# Mutations in a minibinder against a bacterial HIT family protein

The target was a bacterial protein of the histidine triad (HIT) family. Its binding site consisted mostly of loops near the N-terminus, together with parts of neighbouring strands and helices, including a helix near the C-terminus. The structures and outcomes described here were all predicted by computation, and none was measured.

Target sequence: MPETHDCPLCKASDERLLWSDRHCRVIAVDDPDYAGYCRVIWHDHVREMSDLPASERRHVMDVVYAVEASLRALMQPDKINLASFGNMVPHLHWHVIPRFRDDRHFPEPVWGRAQREPEARPERTPKHDTLADRIRRAMQDPT

Starting sequence of the 81-residue minibinder: GLYEYLKTKKDYEWFYKRFKKIYDFLKKNGMTDGQLRGFQNLIKQGASIDSIKDFLKAFKDDKFIKKELKKMEKYYKKLKQ

Computed backbone of the complex, before any changes:
């Protein structure tokens, strides 16, 4: 079976879309522990960053930076985590995760050992359309 | 999103026809299968016309794309009134 046939990121089912261009898309990840968690997902089934030509590598990172900047402006997190893995789904994507010192895992990675039971902070969650609009504006002038 | 103001089957069919024309254009103009799926998913999500323009940025000066986007903006404005 072709790898793209079984790839959940090729299928793009049940995604909360924030922004898209011809090359890639940004989705919101519904994670009760991590408000503002986003993924930047390349449309084509490409496995590694170095499989992209240089201009496309630059482009995907510009989108990652636009998402990071938007989240920083809206949420003032203590840190942003940027990660590209793909062990489970070998289709190029970047995680962009706002981190707070009182979140469930801080200072551990979000897949690491839980450090606490965090208090709810619903005010931290950016409104979907607000985040989408900021990303769009940032991509109109990504410099 | 786009679908917020679509009320009738005719409204959905009108937009579907526009999206089909744009899809065929993109396929003929070198978009990959992954990029075409990206367009279809954008439409399925009910993305705003502004989001569709962002997706089509590389074709912003194309006479056909400009005409189709203008038709959609005009139709959508009437639905919002």
């Amino acid at each position: 079976m072709p790898e793209t046939h079984d790839c959940p990121l090729c299928k793009a089912s049940d995604e909360r879309l924030l922004w898209s261009d011809r090359h890639c898309r940004v989705i919101a990840v519904d994670d009760p522990d991590y408000a503002g968690y986003c993924r930047v997902i390349w449309h084509d089934h490409v496995r590694e960053m170095s499989d992209l030509p240089a201009s496309e590598r630059r482009h995907v990172m510009d989108v990652v930076y636009a998402v990071e900047a938007s989240l920083r402006a809206l949420m003032q997190p203590d840190k942003i985590n940027l990660a590209s893995f793909g062990n489970m789904v070998p289709h190029l994507h970047w995680h962009v995760i706002p981190r707070f010192r009182d979140d469930r895992h801080f200072p551990e990675p979000v897949w690491g050992r839980a450090q606490r039971e965090p208090e709810a902070r619903p005010e931290r969650t950016p409104k979907h359309d607000t985040l989408a609009d900021r990303i769009r504006r940032a991509m109109q002038d990504p410099t | 999103g786009l679908y917020e103001y679509l009320k009738t089957k005719k409204d959905y069919e009108w937009f579907y026809k526009r999206f089909k024309k744009i899809y065929d254009f993109l396929k003929k103009n070198g978009m990959t299968d992954g990029q075409l799926r990206g367009f279809q998913n954008l439409i399925k999500q009910g993305a705003s016309i502004d989001s569709i323009k962002d997706f089509l940025k590389a074709f912003k000066d194309d006479k056909f794309i400009k005409k189709e986007l203008k038709k959609m903006e005009k139709y959508y404005k009437k639905l919002k009134q």

In the starting model, binder M31, Q35 and F55 gathered around target R22. Binder T32 and G34 hydrogen-bonded to target D44, and binder R37 to the backbone of target C10. Binder L42 and Q45 lay against target L17, while binder D54 paired with target R136. Each design applied one mutation to the working design, meaning the best binder up to that point.

## D50Q

Binder D50, in helix 3, only grazed target R136 and was changed to glutamine. Predicted affinity after D50Q was essentially unchanged, and the mutation was not kept. Q50 rested against R136, while binder D54 lost its salt bridge to that arginine, so the gain and loss may have offset each other.

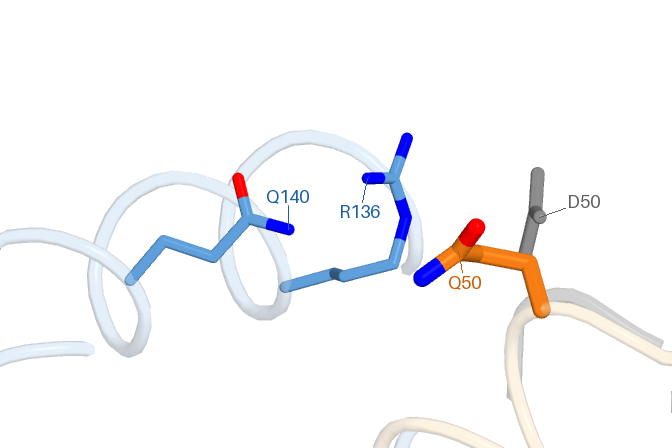
D50Q beside target R136 and Q140, with the old side chain in gray, the new one in orange and target residues in blue. Here and below, any dashes link polar atoms that lie close in one sampled model; the text goes by what most predictions agree on, which may be fewer bonds.

## Q35Y

Tyrosine replaced binder Q35, a helix 2 residue lying against target R22. Q35Y rendered the modelled binder far less sticky toward the target and was discarded. No reliable bound arrangement emerged, although one possible explanation is that the ring was too large for the space beside R22.

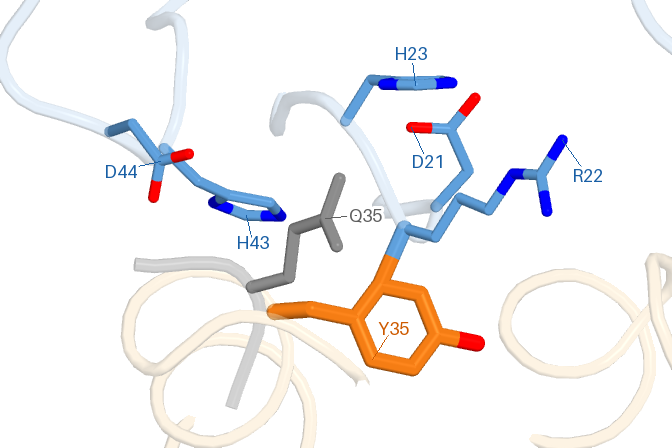
Q35Y with target D21, R22, H23, H43 and D44.

## D54E

Binder D54, in helix 3, packed against target R136 and formed a salt bridge with it. Lengthening it to glutamate was predicted to be neutral for binding relative to the working design, which retained D54. E54 instead contacted and hydrogen-bonded to target W19, which may have compensated for leaving R136.

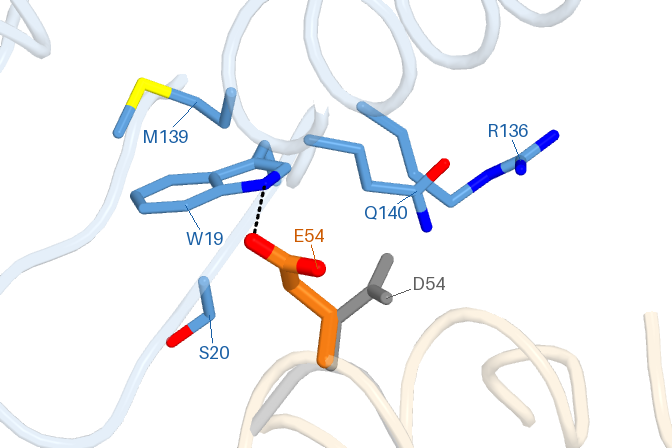
D54E with target W19, S20, R136, M139 and Q140.

## S51E

Binder S51, in helix 3, made marginal contact with target S20 and was changed to glutamate. With S51E, the binder was predicted to hold the target far less firmly, and serine stayed. The variant could not be placed with confidence. A larger, charged side chain may have been hard to accommodate here.

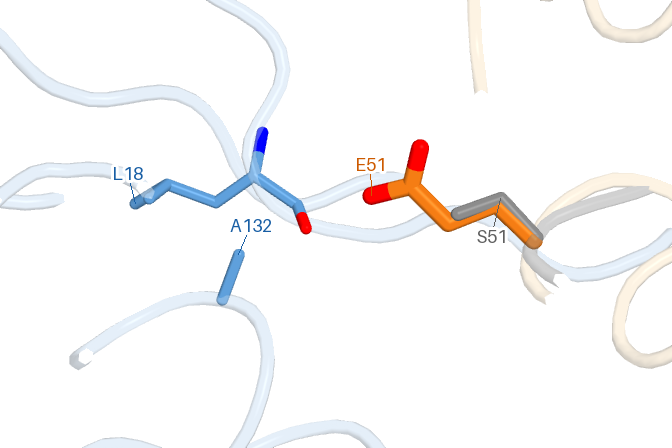
S51E overlaid on the working design's pose, with target L18 and A132.

## S51D

Aspartate, the shorter acid, replaced the same binder serine at the edge of target S20. The computed consequence of S51D was greatly weakened binding, and it was dropped. Again the complex had no dependable geometry. That both acids fared poorly suggested that the position disfavored negative charge, extra bulk or both.

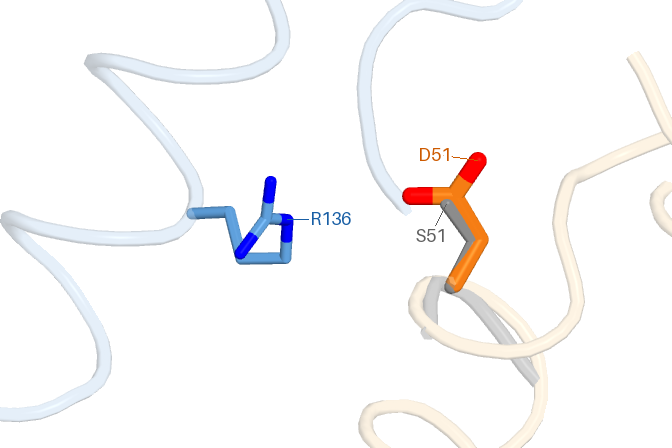
S51D overlaid on the working design's pose, with target R136.

## Q45I

Binder Q45, in helix 2, hydrogen-bonded to the backbone of target E15 and leaned on target L17. After its mutation to isoleucine, predicted affinity was reduced, so glutamine remained. I45 still touched L17, and binder A58 gained contact with target R22. The likely cost was the hydrogen bond, which a hydrocarbon side chain cannot make.

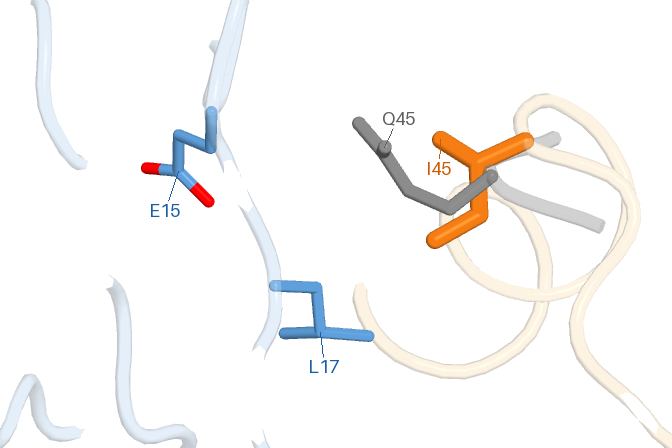
Q45I with target E15 and L17.

## D54K

Lysine reversed the charge of binder D54, the salt-bridge partner of target R136. In the prediction, D54K made the binder much less sticky, and it was rejected. No trustworthy pose was obtained. Repulsion from R136 was a plausible cause, consistent with the tolerance for glutamate at this position.

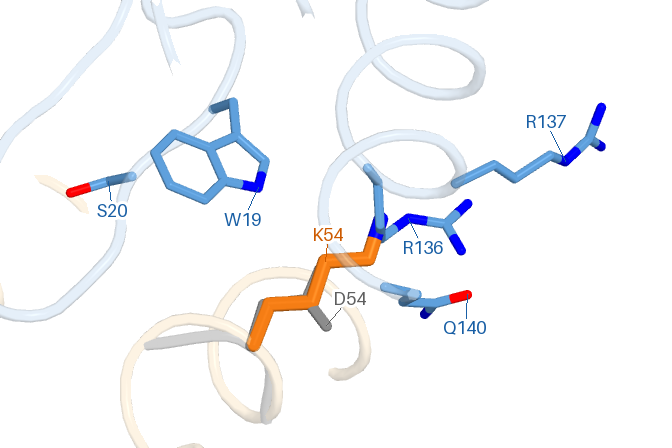
D54K overlaid on the working design's pose, with target W19, S20, R136, R137 and Q140.

## Q45K

Lysine was placed at binder Q45, which touched target L17 and bonded to the target E15 backbone. Relative to the working design, Q45K was expected to be detrimental to binding and was not adopted. K45 preserved the hydrogen bond but lost the packing, the reverse of isoleucine. The position therefore seemed to need both kinds of contact.

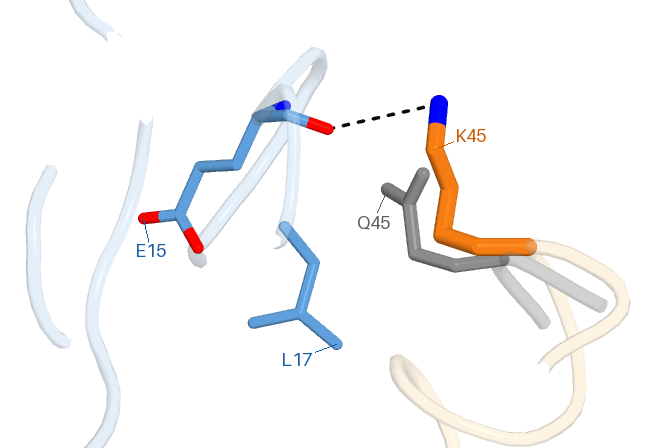
Q45K with target E15 and L17.

## L42A

Binder L42, in helix 2, sat against target L17 and was shortened to alanine. With L42A, the modelled binder held the target less firmly, and leucine was retained. A42 scarcely reached L17, so the mutation probably removed useful hydrophobic contact between the two leucines.

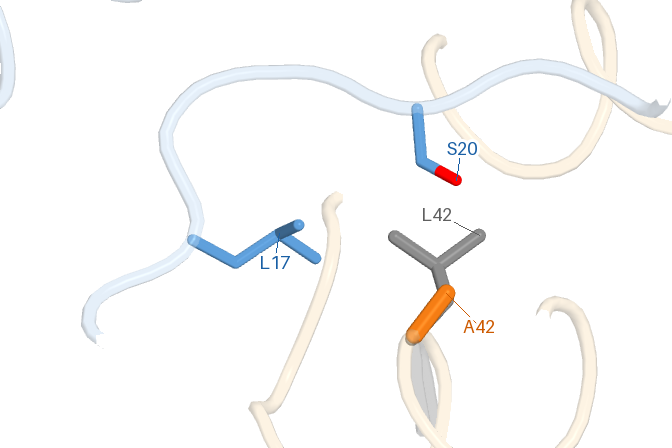
L42A with target L17 and S20.

## M31F

Binder M31, a loop residue resting on target R22, was changed to phenylalanine. The predicted consequence was strengthened binding, and M31F entered the working design. F31 also lay against R22, and new hydrogen bonds joined the binder G30 backbone to R22 and binder Q45 to the target L17 backbone. A flat aromatic ring is a good partner for arginine's guanidinium group and may also have steadied the loop.

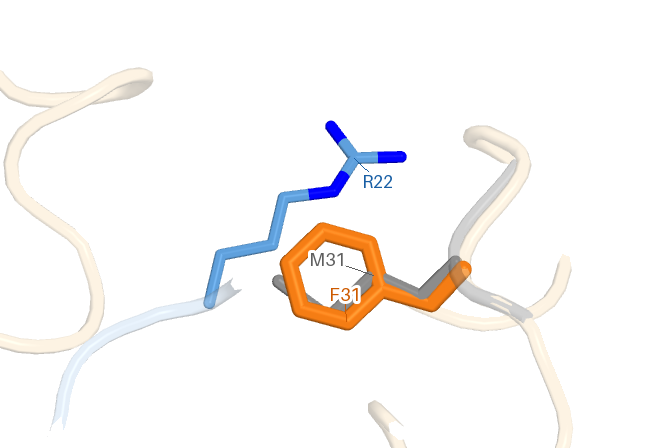
M31F with target R22.

## A58E

Binder A58, in a loop, had no persistent contact with the target and was replaced by glutamate. Computed affinity after A58E improved, and the mutation was carried forward alongside M31F. E58 formed a salt bridge with target R22. It apparently supplied a complementary charge to an arginine already surrounded by neutral binder side chains.

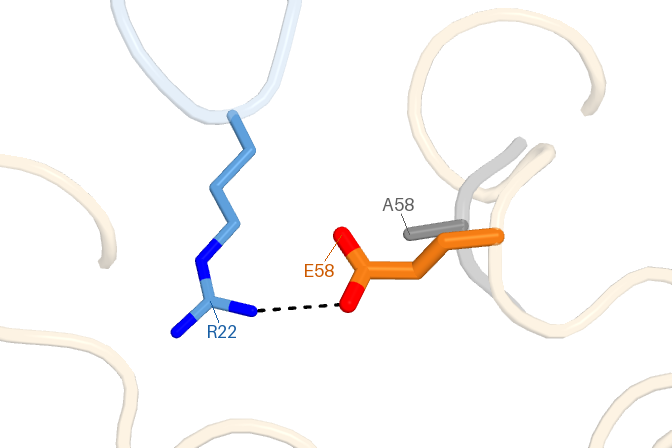
A58E with target R22.

## D50E

Binder D50, still only brushing target R136, was extended to glutamate. D50E left the modelled binder about as sticky as before and was not taken up. E50 made similarly faint contact with R136. Together with D50Q, this suggested that the position had little influence on the interface.

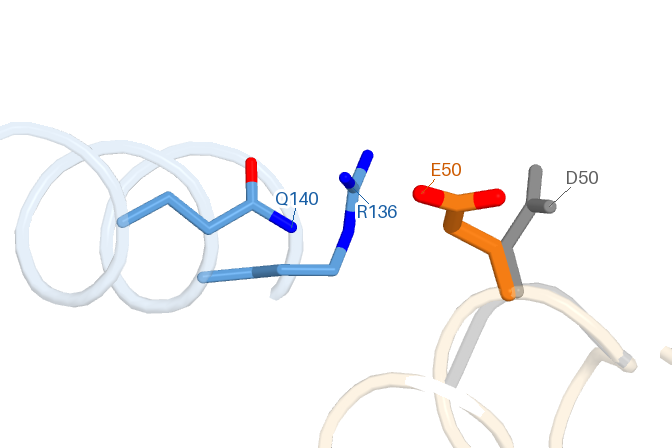
D50E with target R136 and Q140.

## F31M

Binder F31, lying against target R22, was returned to methionine with E58 now present. F31M was predicted to be detrimental relative to the working design, so phenylalanine stayed. M31 still contacted R22, implying that the ring's advantage lay in the quality of its contact and persisted alongside the new salt bridge.

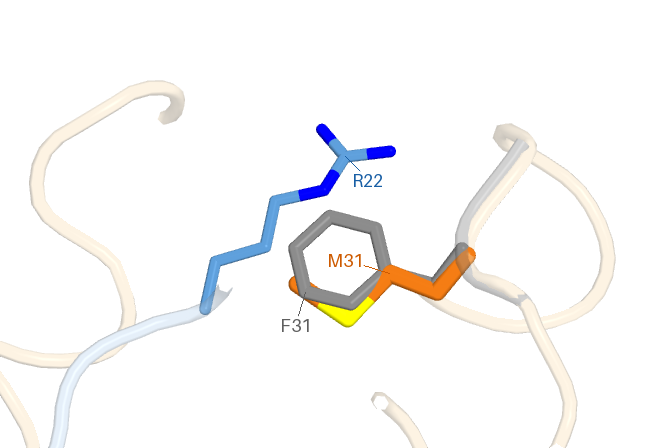
F31M with target R22.

## Q45Y

Tyrosine replaced binder Q45, which by now hydrogen-bonded to the backbones of target E15 and L17 and packed against L17. With Q45Y, the binder was predicted to hold the target more firmly, and the mutation joined M31F and A58E in the working design.

Y45 lay against target D14 and hydrogen-bonded to its backbone. Binder N41 also gained hydrogen bonds to target E15 and the backbone of target A12. Tyrosine combines a broad packing surface with a polar hydroxyl, which probably let it make both kinds of contact with a different part of the target loop.

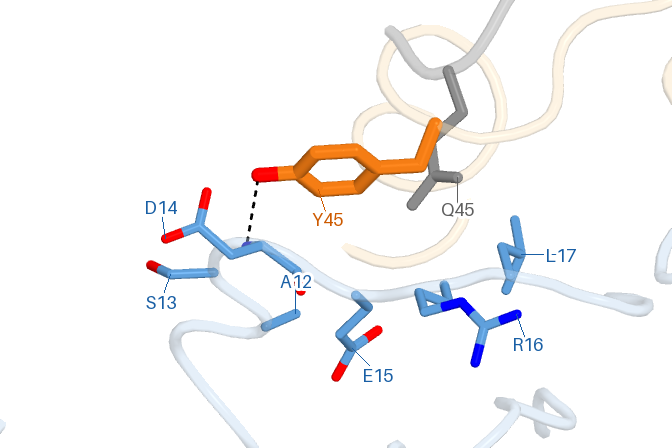
Q45Y with target A12, S13, D14, E15, R16 and L17.

## E58M

Binder E58, salt-bridged to target R22, was changed to methionine. The modelled consequence of E58M was weakened binding, and glutamate was kept. M58 rested against R22 but carried no charge, suggesting that nonpolar contact could not substitute for the ion pair.

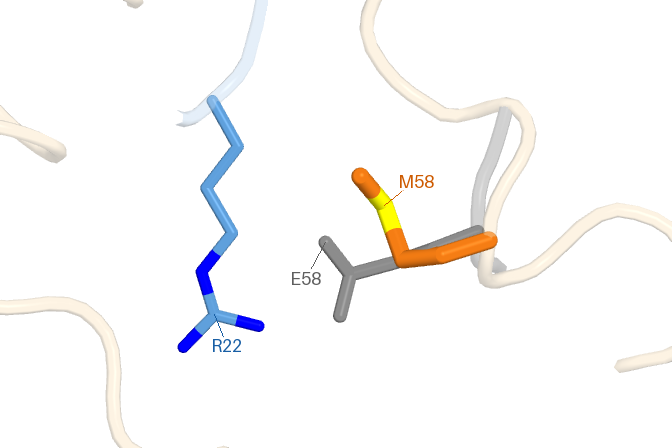
E58M with target R22.

## E58L

Leucine, a branched hydrophobic residue, replaced the same binder glutamate paired with target R22. Predicted affinity after E58L was sharply reduced, and the design was set aside. L58 touched R22 without a salt bridge. The missing charge probably contributed, but the contacts did not explain why the penalty was larger than with methionine.

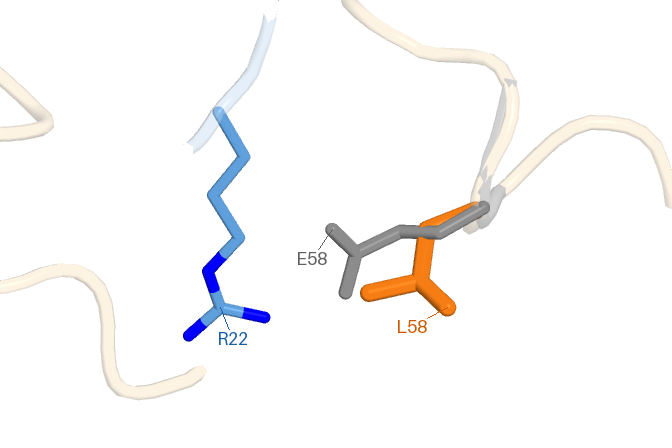
E58L with target R22.

## G38S

Binder G38, in helix 2, lightly touched target S20 and H43 and was mutated to serine. G38S rendered the binder far less sticky in the prediction, so glycine remained.

S38 packed against H43 and hydrogen-bonded to it. However, binder N41 lost its bonds to target A12 and E15, and binder Y45 lost its packing against target D14. Even a small side chain may have displaced helix 2, gaining a local contact at the expense of those farther along.

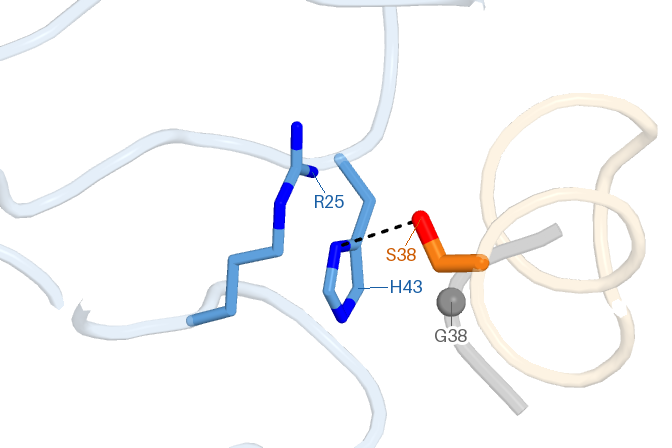
G38S with target R25 and H43.

## F31I

Isoleucine replaced the ring of binder F31, which rested on target R22. Compared with the working design, F31I was expected to harm binding and was not retained. I31 still met R22 and binder E58 gained a hydrogen bond to target H23, but binder F55 lost its packing against target S20. As with methionine, a nonaromatic side chain seemed a poorer partner for the arginine.

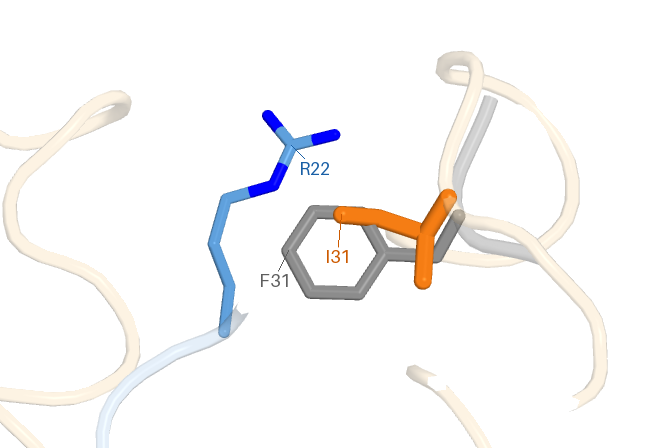
F31I with target R22.

## E58Q

Binder E58, the charged partner of target R22, was changed to glutamine, which is similar in shape but neutral. With E58Q, the modelled binder held the target less firmly, and the mutation was declined.

Q58 touched and hydrogen-bonded to R22 in place of the salt bridge. Binder Y45 shifted its packing from target D14 to L17, and binder N41 lost its bonds to target A12 and E15. These shifts may have contributed, but all the variants at position 58 pointed to a preference for negative charge.

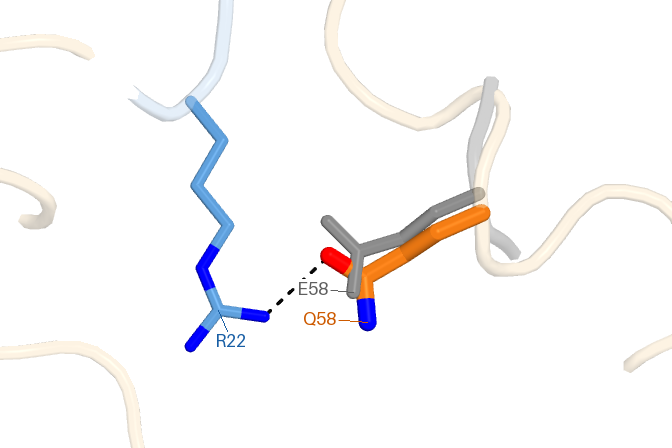
E58Q with target R22.

## M31F, Q45Y and A58E combined

The best design overall carried M31F, Q45Y and A58E. It was predicted to bind far better than the starting design, and its interface was modelled with confidence.

Final sequence: GLYEYLKTKKDYEWFYKRFKKIYDFLKKNGFTDGQLRGFQNLIKYGASIDSIKDFLKEFKDDKFIKKELKKMEKYYKKLKQ

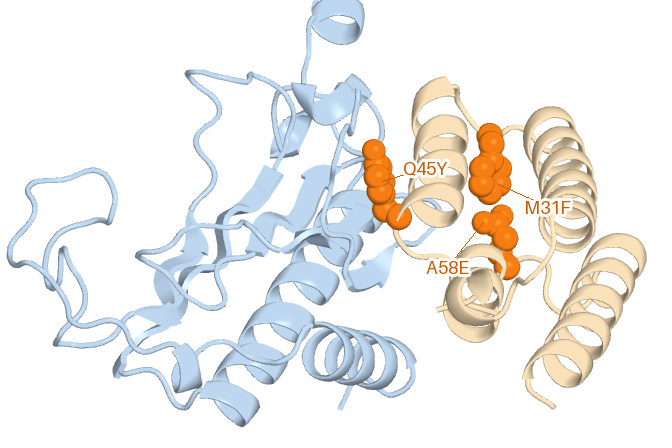
The whole final complex, with the target in pale blue, the binder in pale orange and the side chains of M31F, Q45Y and A58E as orange spheres.

## What the predictions favored

The predictions favored a binder that surrounded target R22 with an aromatic ring at binder position 31 and a negative charge at 58. Binder Q35, F55 and the G30 backbone completed this cluster. Along the target loop from A12 to L17, they favored leucine over alanine at binder position 42 and a side chain at 45 that could both pack and hydrogen-bond. Tyrosine was the best of those tried there, with binder N41 adding polar contacts nearby.

Near target R136, binder position 54 accepted either acid, and position 50 was indifferent to the substitutions tried. Binder T32 and G34 remained bonded to target D44, and binder R37 to the target C10 backbone, although their importance was not tested.

On the binder, the predictions argued against methionine or isoleucine at 31, neutral residues at 58, isoleucine or lysine at 45, and lysine at 54. They also strongly disfavored tyrosine at 35, acids at 51 and serine at 38, all positions where the smaller original residue appeared to suit the target better.